# Side-chain choices in a minibinder against a Haladaptatus protein

The surface this binder covers combines an exposed β-strand, short helical stretches and the loops beside them, with nonpolar side chains lying among histidines and charged residues. It belongs to the halobacterial output domain-containing protein from Haladaptatus, and the 94-residue minibinder meets it mainly with its second strand and first helix. All structures and binding outcomes here are computed predictions, and none has been measured in an experiment.

Target sequence: MTHDSSNDNETDTQTTEITYEIGEGESPSEAVVRATADLTNTPVIDLDPLYFVMDPVHLDGLFGESRRRPGHKEHSVTFSFNGCHISITRDTVVVRRQE

Starting binder sequence: NPPEIVEVEITLRDEEGREVQRVIVRIAADEGGEAFAELVRRTVLEAFASFLRNRYPDFEVEMTQEGENVYLYRLVSPSGEVKEFRARIRVRRN

Predicted complex (target, then binder):
């Protein structure tokens, strides 16, 4: 009786969270935008710009300091962007849909 | 003994007290964490100023300190309309 064609790509599989690895040469601000676009299935040009909530230069600067510290992934930055919670560490961005 | 975690939470609220933005930075304190926490504070406060300038492009934004952990952002339009936002800083140690 279950009638759905859930094996299609257009099924209601709404991923609620992704973990995005920040690439070599990629800034944290670039990674946030790409990860959010991926999670929300929204083209980058259709997102609210990151600078509406966090200046990209300031955000990237927070992680420039982390490269000089001993130890790995010792701090994180969390904020809201395009209906998602963003959590950034030195090498990852976690994007989660808000509830 | 793992290093102490310092949590710096900075919230921005409008005149009705509604939260507009929240930034949380968690820092391991054992490697100059207090100096880094101060850098975080300055960086986020400037980011809030930039956020407000971008959100309200016709307004001029001025930030002043109202208390030890409270900053006022006063926005004034060319027509004289005024908006006020306040950033509040909370530091917690584990």
């Amino acid at each position: 009786m279950t009638h759905d064609s859930s094996n299609d790509n257009e099924t209601d599989t709404q991923t609620t969270e992704i973990t995005y690895e920040i690439g070599e040469g990629e800034s944290p601000s670039e990674a946030v935008v790409r990860a959010t676009a991926d999670l929300t299935n929204t083209p980058v040009i259709d997102l609210d710009p990151l600078y509406f909530v966090m200046d990209p230069v300031h955000l990237d600067g927070l992680f420039g300091e982390s490269r000089r510290r001993p130890g790995h992934k010792e701090h994180s930055v969390t904020f809201s962007f395009n209906g998602c919670h963003i959590s950034i560490t030195r090498d990852t961005v976690v994007v989660r849909r808000q509830e | 003994n793992p290093p102490e975690i310092v949590e710096v939470e900075i919230t921005l609220r409008d005149e009705e007290g509604r939260e507009v933005q929240r930034v949380i930075v968690r820092i391991a304190a054992d490697e100059g964490g207090e100096a880094f926490a101060e850098l975080v504070r300055r960086t986020v406060l400037e980011a809030f100023a930039s956020f407000l300038r971008n959100r309200y492009p016709d307004f001029e934004v001025e930030m002043t300190q109202e208390g030890e952990n409270v900053y006022l952002y006063r926005l004034v339009s060319p027509s004289g309309e005024v908006k006020e936002f306040r950033a509040r800083i909370r530091v917690r140690r584990n």

Each mutant makes a substitution in the incumbent, the best binder design so far, and is compared with it.

## 1. Q21M

Problem: How does the Q21M mutant stack up against the starting design on predicted binding?

Solution: Behind it. Binder Q21, on strand 2, only grazes target V53 and S80, yet with methionine the binder cannot be placed reliably. Losing the polar amide may matter, though such light contacts explain little. Q21 stays.

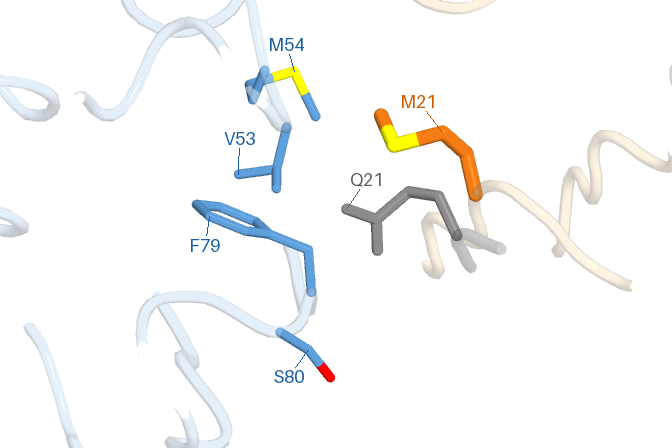
Q21M beside target V53, M54, F79 and S80, with the old side chain in gray, the new one in orange and target residues in blue. Dashes in these pictures mark polar contacts in a single prediction; the text goes by what most predictions agree on, which may be fewer bonds.

## 2. E31Y

Problem: In which direction does E31Y push predicted binding?

Solution: Nowhere much, so the incumbent stands. Binder E31, in a loop, hydrogen-bonds through its backbone to target R69. Tyrosine instead lies against target K73 and H75, apparently an even trade.

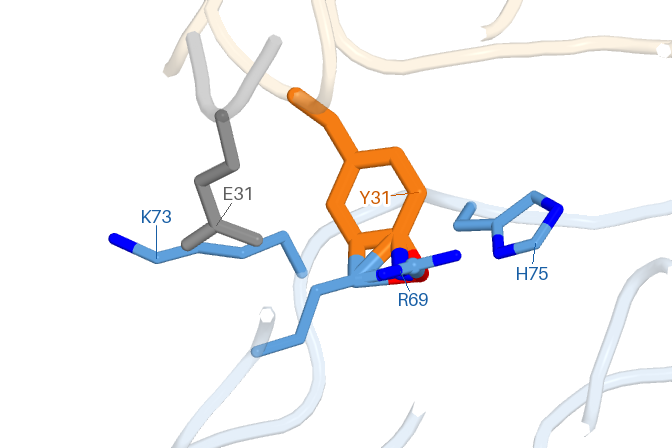
E31Y with target R69, K73 and H75, the old binder overlaid on the new pose.

## 3. V25S

Problem: Were the binder to carry V25S, how would it be expected to fare?

Solution: Worse than the incumbent. Binder V25, on strand 2, rests against target V77, whereas the serine mutant has no dependable placement. A small polar side chain probably cannot replace this nonpolar contact between the paired strands. V25 stays.

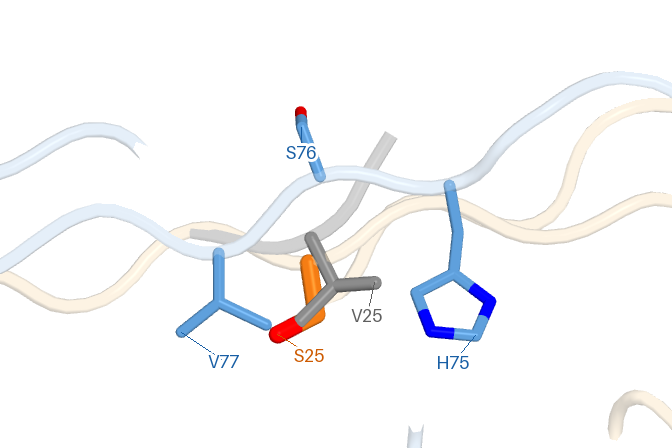
V25S beside target H75, S76 and V77.

## 4. I27K

Problem: Would the I27K mutant outcompete the incumbent for the target?

Solution: Plausibly not; they are predicted to be evenly matched. Binder I27, on strand 2, just brushes target H75. Lysine lies more fully against that histidine without evident benefit, so I27 remains.

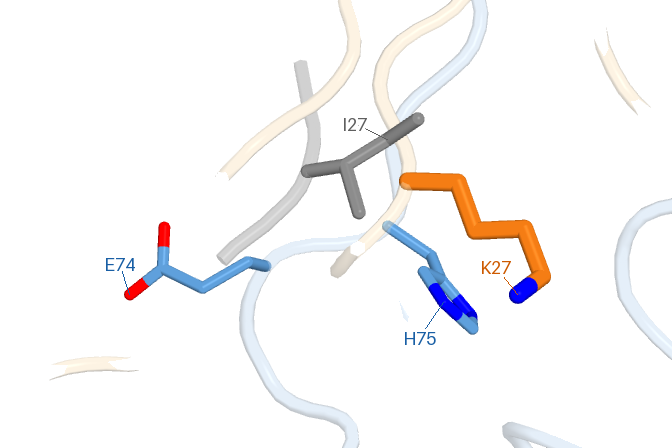
I27K beside target E74 and H75.

## 5. E31S

Problem: How does E31S stack up against the incumbent on modelled binding?

Solution: Roughly level, and it is not adopted. The binder loop loses its backbone hydrogen bond to target R69, and serine finds no lasting contact. Elsewhere, binder E46 gains a hydrogen bond to target H58. Taken with E31Y, this suggests that little depends on side chain 31.

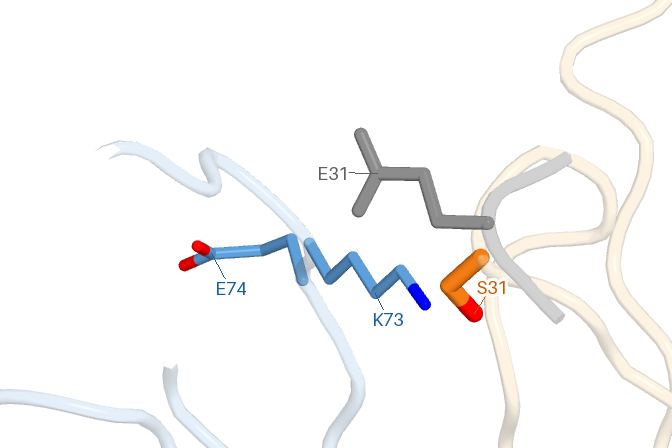
E31S with target K73 and E74, the old binder overlaid on the new pose.

## 6. E46D

Problem: Which way does E46D move computed binding?

Solution: It stays about where it is. Binder E46, on helix 1, only skims target H58. The shorter aspartate keeps both the charge and the marginal contact, which may be why little changes. E46 remains.

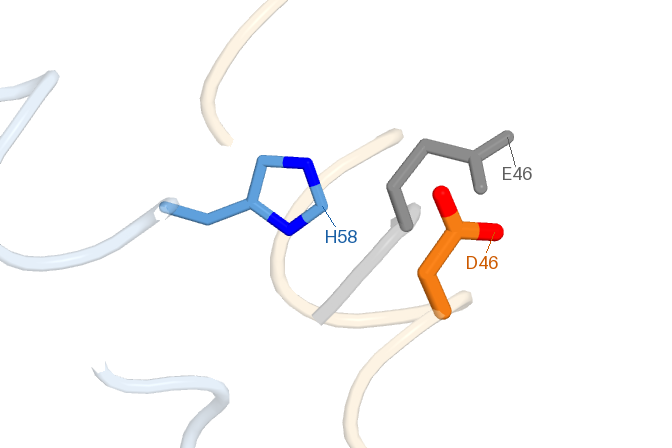
E46D beside target H58.

## 7. A28P

Problem: Were the binder to carry A28P, how would it fare in the predictions?

Solution: Likely better than the incumbent. Binder A28, on strand 2, hardly reaches target E74, while proline nestles against target K73, E74 and H75. Its ring offers more surface to this loop and may also steady the binder's backbone. A28P is carried forward.

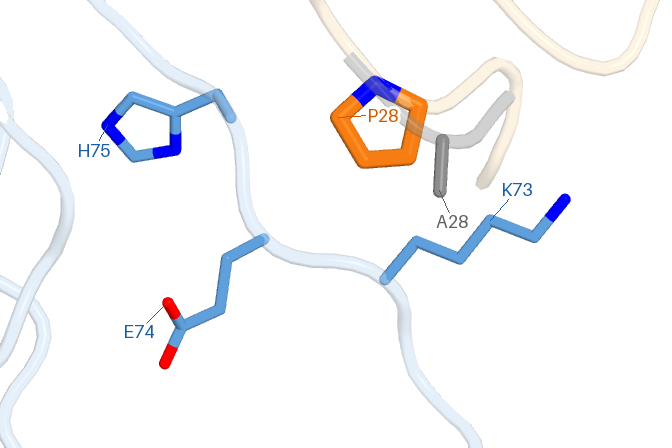
A28P beside target K73, E74 and H75.

## 8. G33A

Problem: Would the G33A mutant be expected to outcompete the incumbent?

Solution: Yes, plausibly it would. Binder G33, in helix 1, has no persistent target contact, and alanine only grazes target R69. Alanine favors a helix more than glycine does, so the gain may come from within the binder. G33A joins A28P in the incumbent.

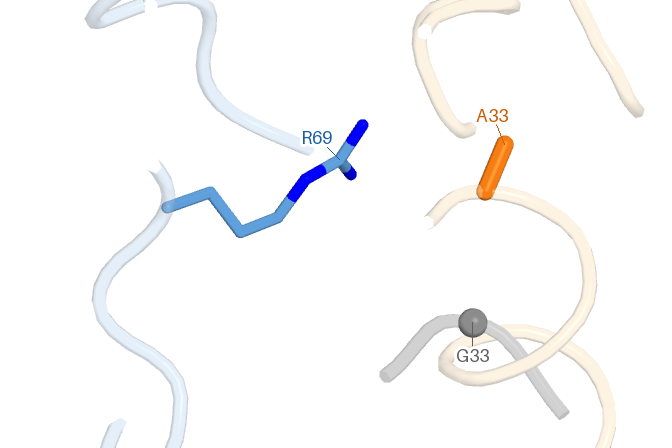
G33A beside target R69.

## 9. F36E

Problem: Where does F36E stand against the incumbent on predicted binding?

Solution: Far behind it. Binder F36, on helix 1, presses against target R67 and H75. Glutamate still touches both, adding a salt bridge to the arginine and a hydrogen bond to the histidine. These polar bonds seem a poor replacement for a broad nonpolar ring. F36 stays.

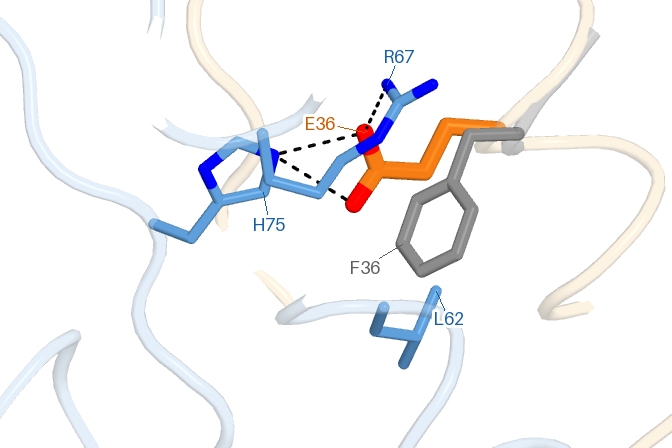
F36E with target L62, R67 and H75, the old binder overlaid on the new pose.

## 10. P28W

Problem: In which direction does P28W push modelled binding?

Solution: Downward. Binder P28 fits against target K73, E74 and H75. Tryptophan instead leans on target H72 and K73 and hydrogen-bonds through its backbone to target H75. Its bulk probably cannot make up for proline's compact fit and rigidity. P28 stays.

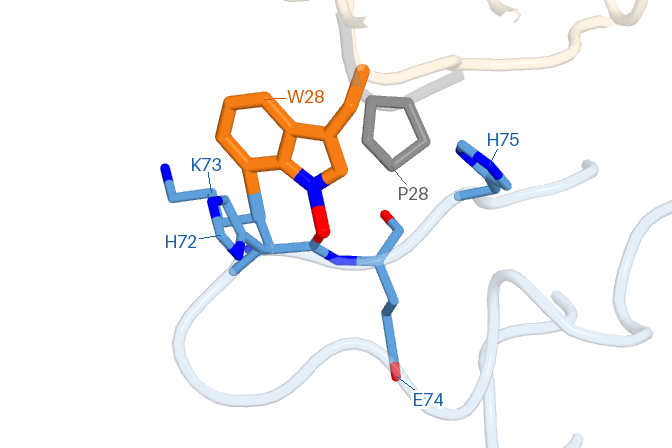
P28W with target H72, K73, E74 and H75, the old binder overlaid on the new pose.

## 11. E46Y

Problem: How would a binder carrying E46Y be expected to fare?

Solution: Likely on par with the incumbent. Binder E46 by now rests against target H58, and tyrosine does the same. Since glutamate, aspartate and tyrosine all fare alike, this contact seems to need no particular charge or size. E46 remains.

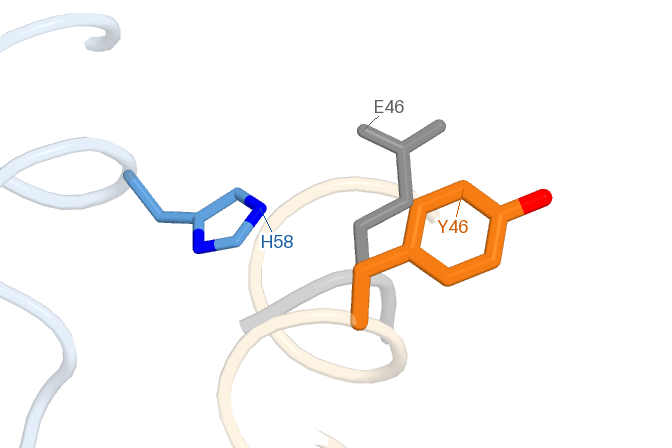
E46Y beside target H58.

## 12. I27W

Problem: Would the I27W mutant beat the incumbent to the target?

Solution: Plausibly not; the predictions look evenly matched. Binder I27 lightly touches target R69 and H75, and tryptophan settles against the histidine. Binder F51 gains contact with target V53, but binder P28 loses target K73. These shifts may cancel, and I27 remains.

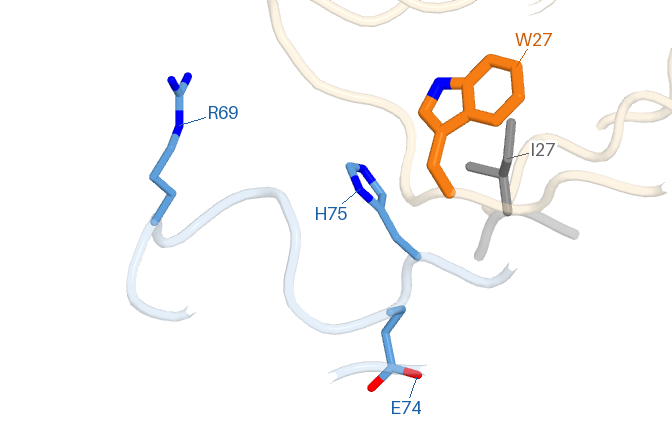
I27W beside target R69, E74 and H75.

## 13. F36Y

Problem: How does F36Y compare with the incumbent on computed binding?

Solution: It falls far behind. Tyrosine keeps phenylalanine's contact with target H75 and hydrogen-bonds to that residue and to the backbone of target L62, but no longer lies against target R67. Even an added hydroxyl appears to disturb the ring's fit. F36 stays.

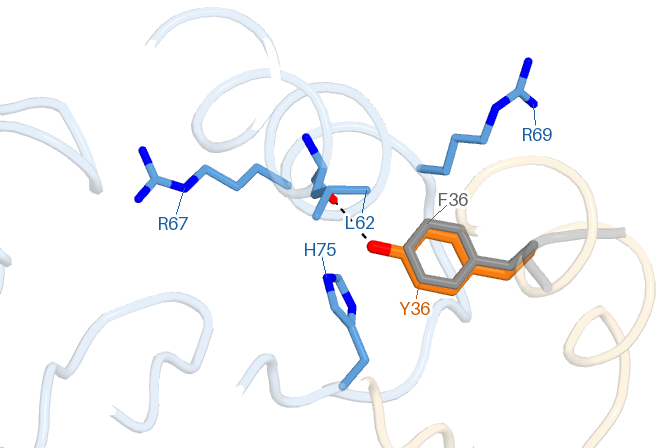
F36Y beside target L62, R67, R69 and H75.

## 14. R26P

Problem: Which way does R26P push predicted binding?

Solution: Steeply downward. Binder R26, on strand 2, pairs backbone to backbone with target S76 and also hydrogen-bonds to target T78. With proline, no convincing bound arrangement emerges. Proline lacks a backbone amide hydrogen, so it probably breaks the strand pairing. R26 stays.

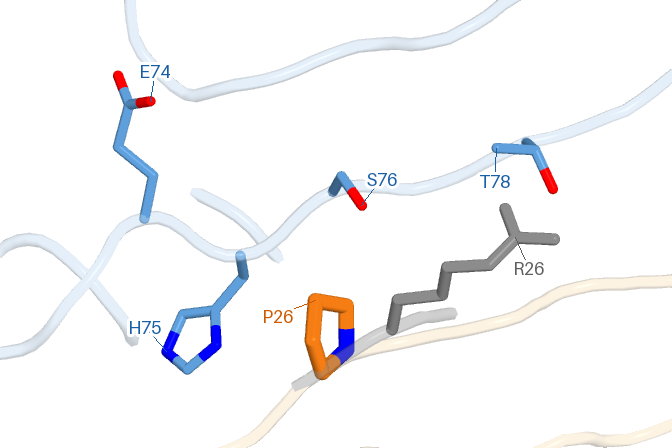
R26P beside target E74, H75, S76 and T78.

## 15. F36S

Problem: Were the binder to carry F36S, how would it fare against the target?

Solution: It is predicted to do far worse than the incumbent. Where phenylalanine covers target R67 and H75, serine scarcely reaches the histidine. Binder I27 gains contact with target H75, but that apparently cannot replace the missing ring. F36 stays.

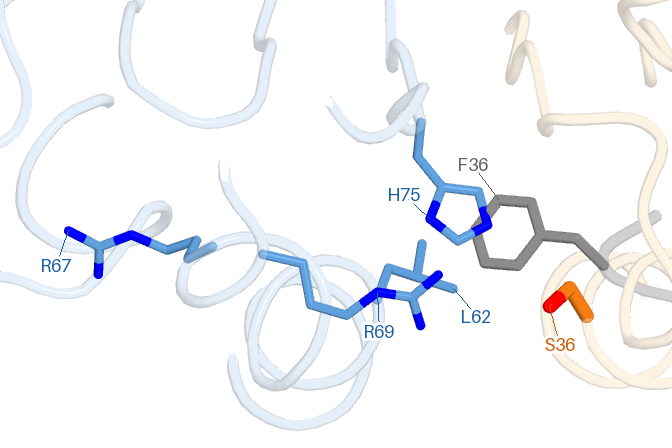
F36S beside target L62, R67, R69 and H75.

## 16. A47S

Problem: Would the A47S mutant be predicted to outcompete the incumbent?

Solution: Yes, plausibly so. Binder A47, on helix 1, sits against target H58. Serine keeps that contact, hydrogen-bonds to the backbone of target D55, and bonds through its own backbone to target H58. A small hydroxyl seems to reach a polar partner without crowding the site. A47S is carried forward.

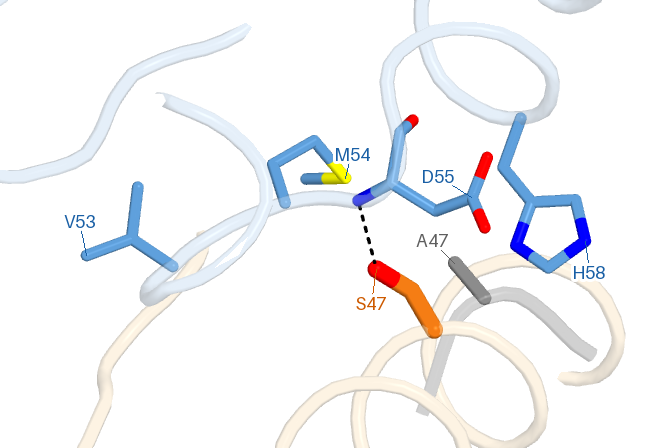
A47S beside target V53, M54, D55 and H58.

## 17. F51V

Problem: How does F51V stack up against the incumbent on predicted binding?

Solution: Ahead of it. Binder F51, on helix 1, leans on target F52, whereas valine meets target F52, V53 and M54. The smaller side chain may seat the helix better on this nonpolar patch, though other contacts shift too.

Binder Q21 trades its contact with target V53 and its hydrogen bond to the target F52 backbone for a bond to the target S80 backbone. Binder N54 gains a hydrogen bond to the target Y51 backbone. At target H58, binder E46 gains contact while binder S47 loses its backbone bond. F51V is carried forward.

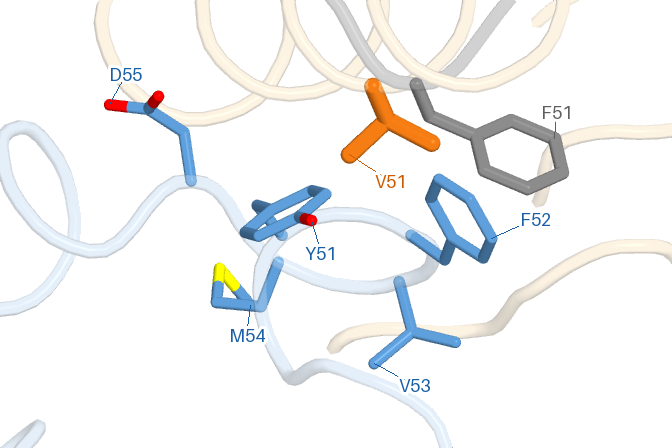
F51V beside target Y51, F52, V53, M54 and D55.

## 18. D30S

Problem: In which direction does D30S push computed binding?

Solution: Nowhere appreciable. Binder D30, in a loop, forms a salt bridge with target R69 and a hydrogen bond to target H72. Serine holds no lasting contact, and binder F36 loses its packing against target L62 and R67. The contacts do not explain why these losses cost so little. D30 remains.

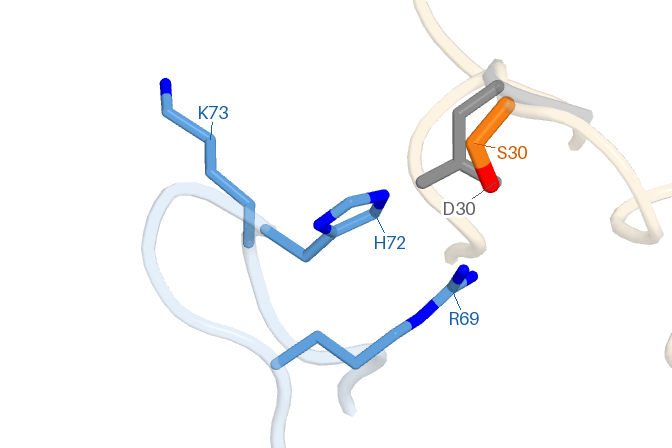
D30S beside target R69, H72 and K73.

## What this target wants from a binder

The best design in the series carries A28P+G33A+A47S+F51V. It ranks far above the start on predicted binding, and its interface is modelled with confidence.

Its sequence: NPPEIVEVEITLRDEEGREVQRVIVRIPADEGAEAFAELVRRTVLESFASVLRNRYPDFEVEMTQEGENVYLYRLVSPSGEVKEFRARIRVRRN

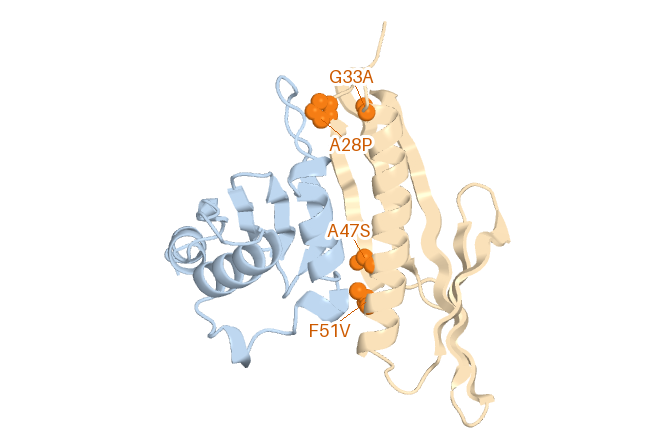
The whole final complex, with the target in pale blue, the binder in pale orange and side chains that differ from the start as orange spheres.

The predictions favor a binder strand paired with the target's, with the backbones of binder I24 and R26 bonded to target T78 and S76. Nonpolar binder V23 and V25 cover target M54 and V77. Glutamine is preferred to methionine at binder position 21, and proline to alanine or tryptophan at 28, against the target's K73–H75 loop.

Along the binder helix, they favor alanine at 33, phenylalanine at 36 against target L62, R67 and H75, a small hydroxyl at 47 for the target D55 backbone, and compact, nonpolar valine at 51 against target F52, V53 and M54. Binder L39, T43, S50, N54 and R55 extend this face, although no mutant tests them. Binder positions 27, 30, 31 and 46 tolerate the substitutions tried without gaining from them.

The predictions argue most strongly against proline at binder position 26 and against charged or hydroxyl-bearing replacements for binder F36, even those that add hydrogen bonds. They also disfavor serine in place of binder V25.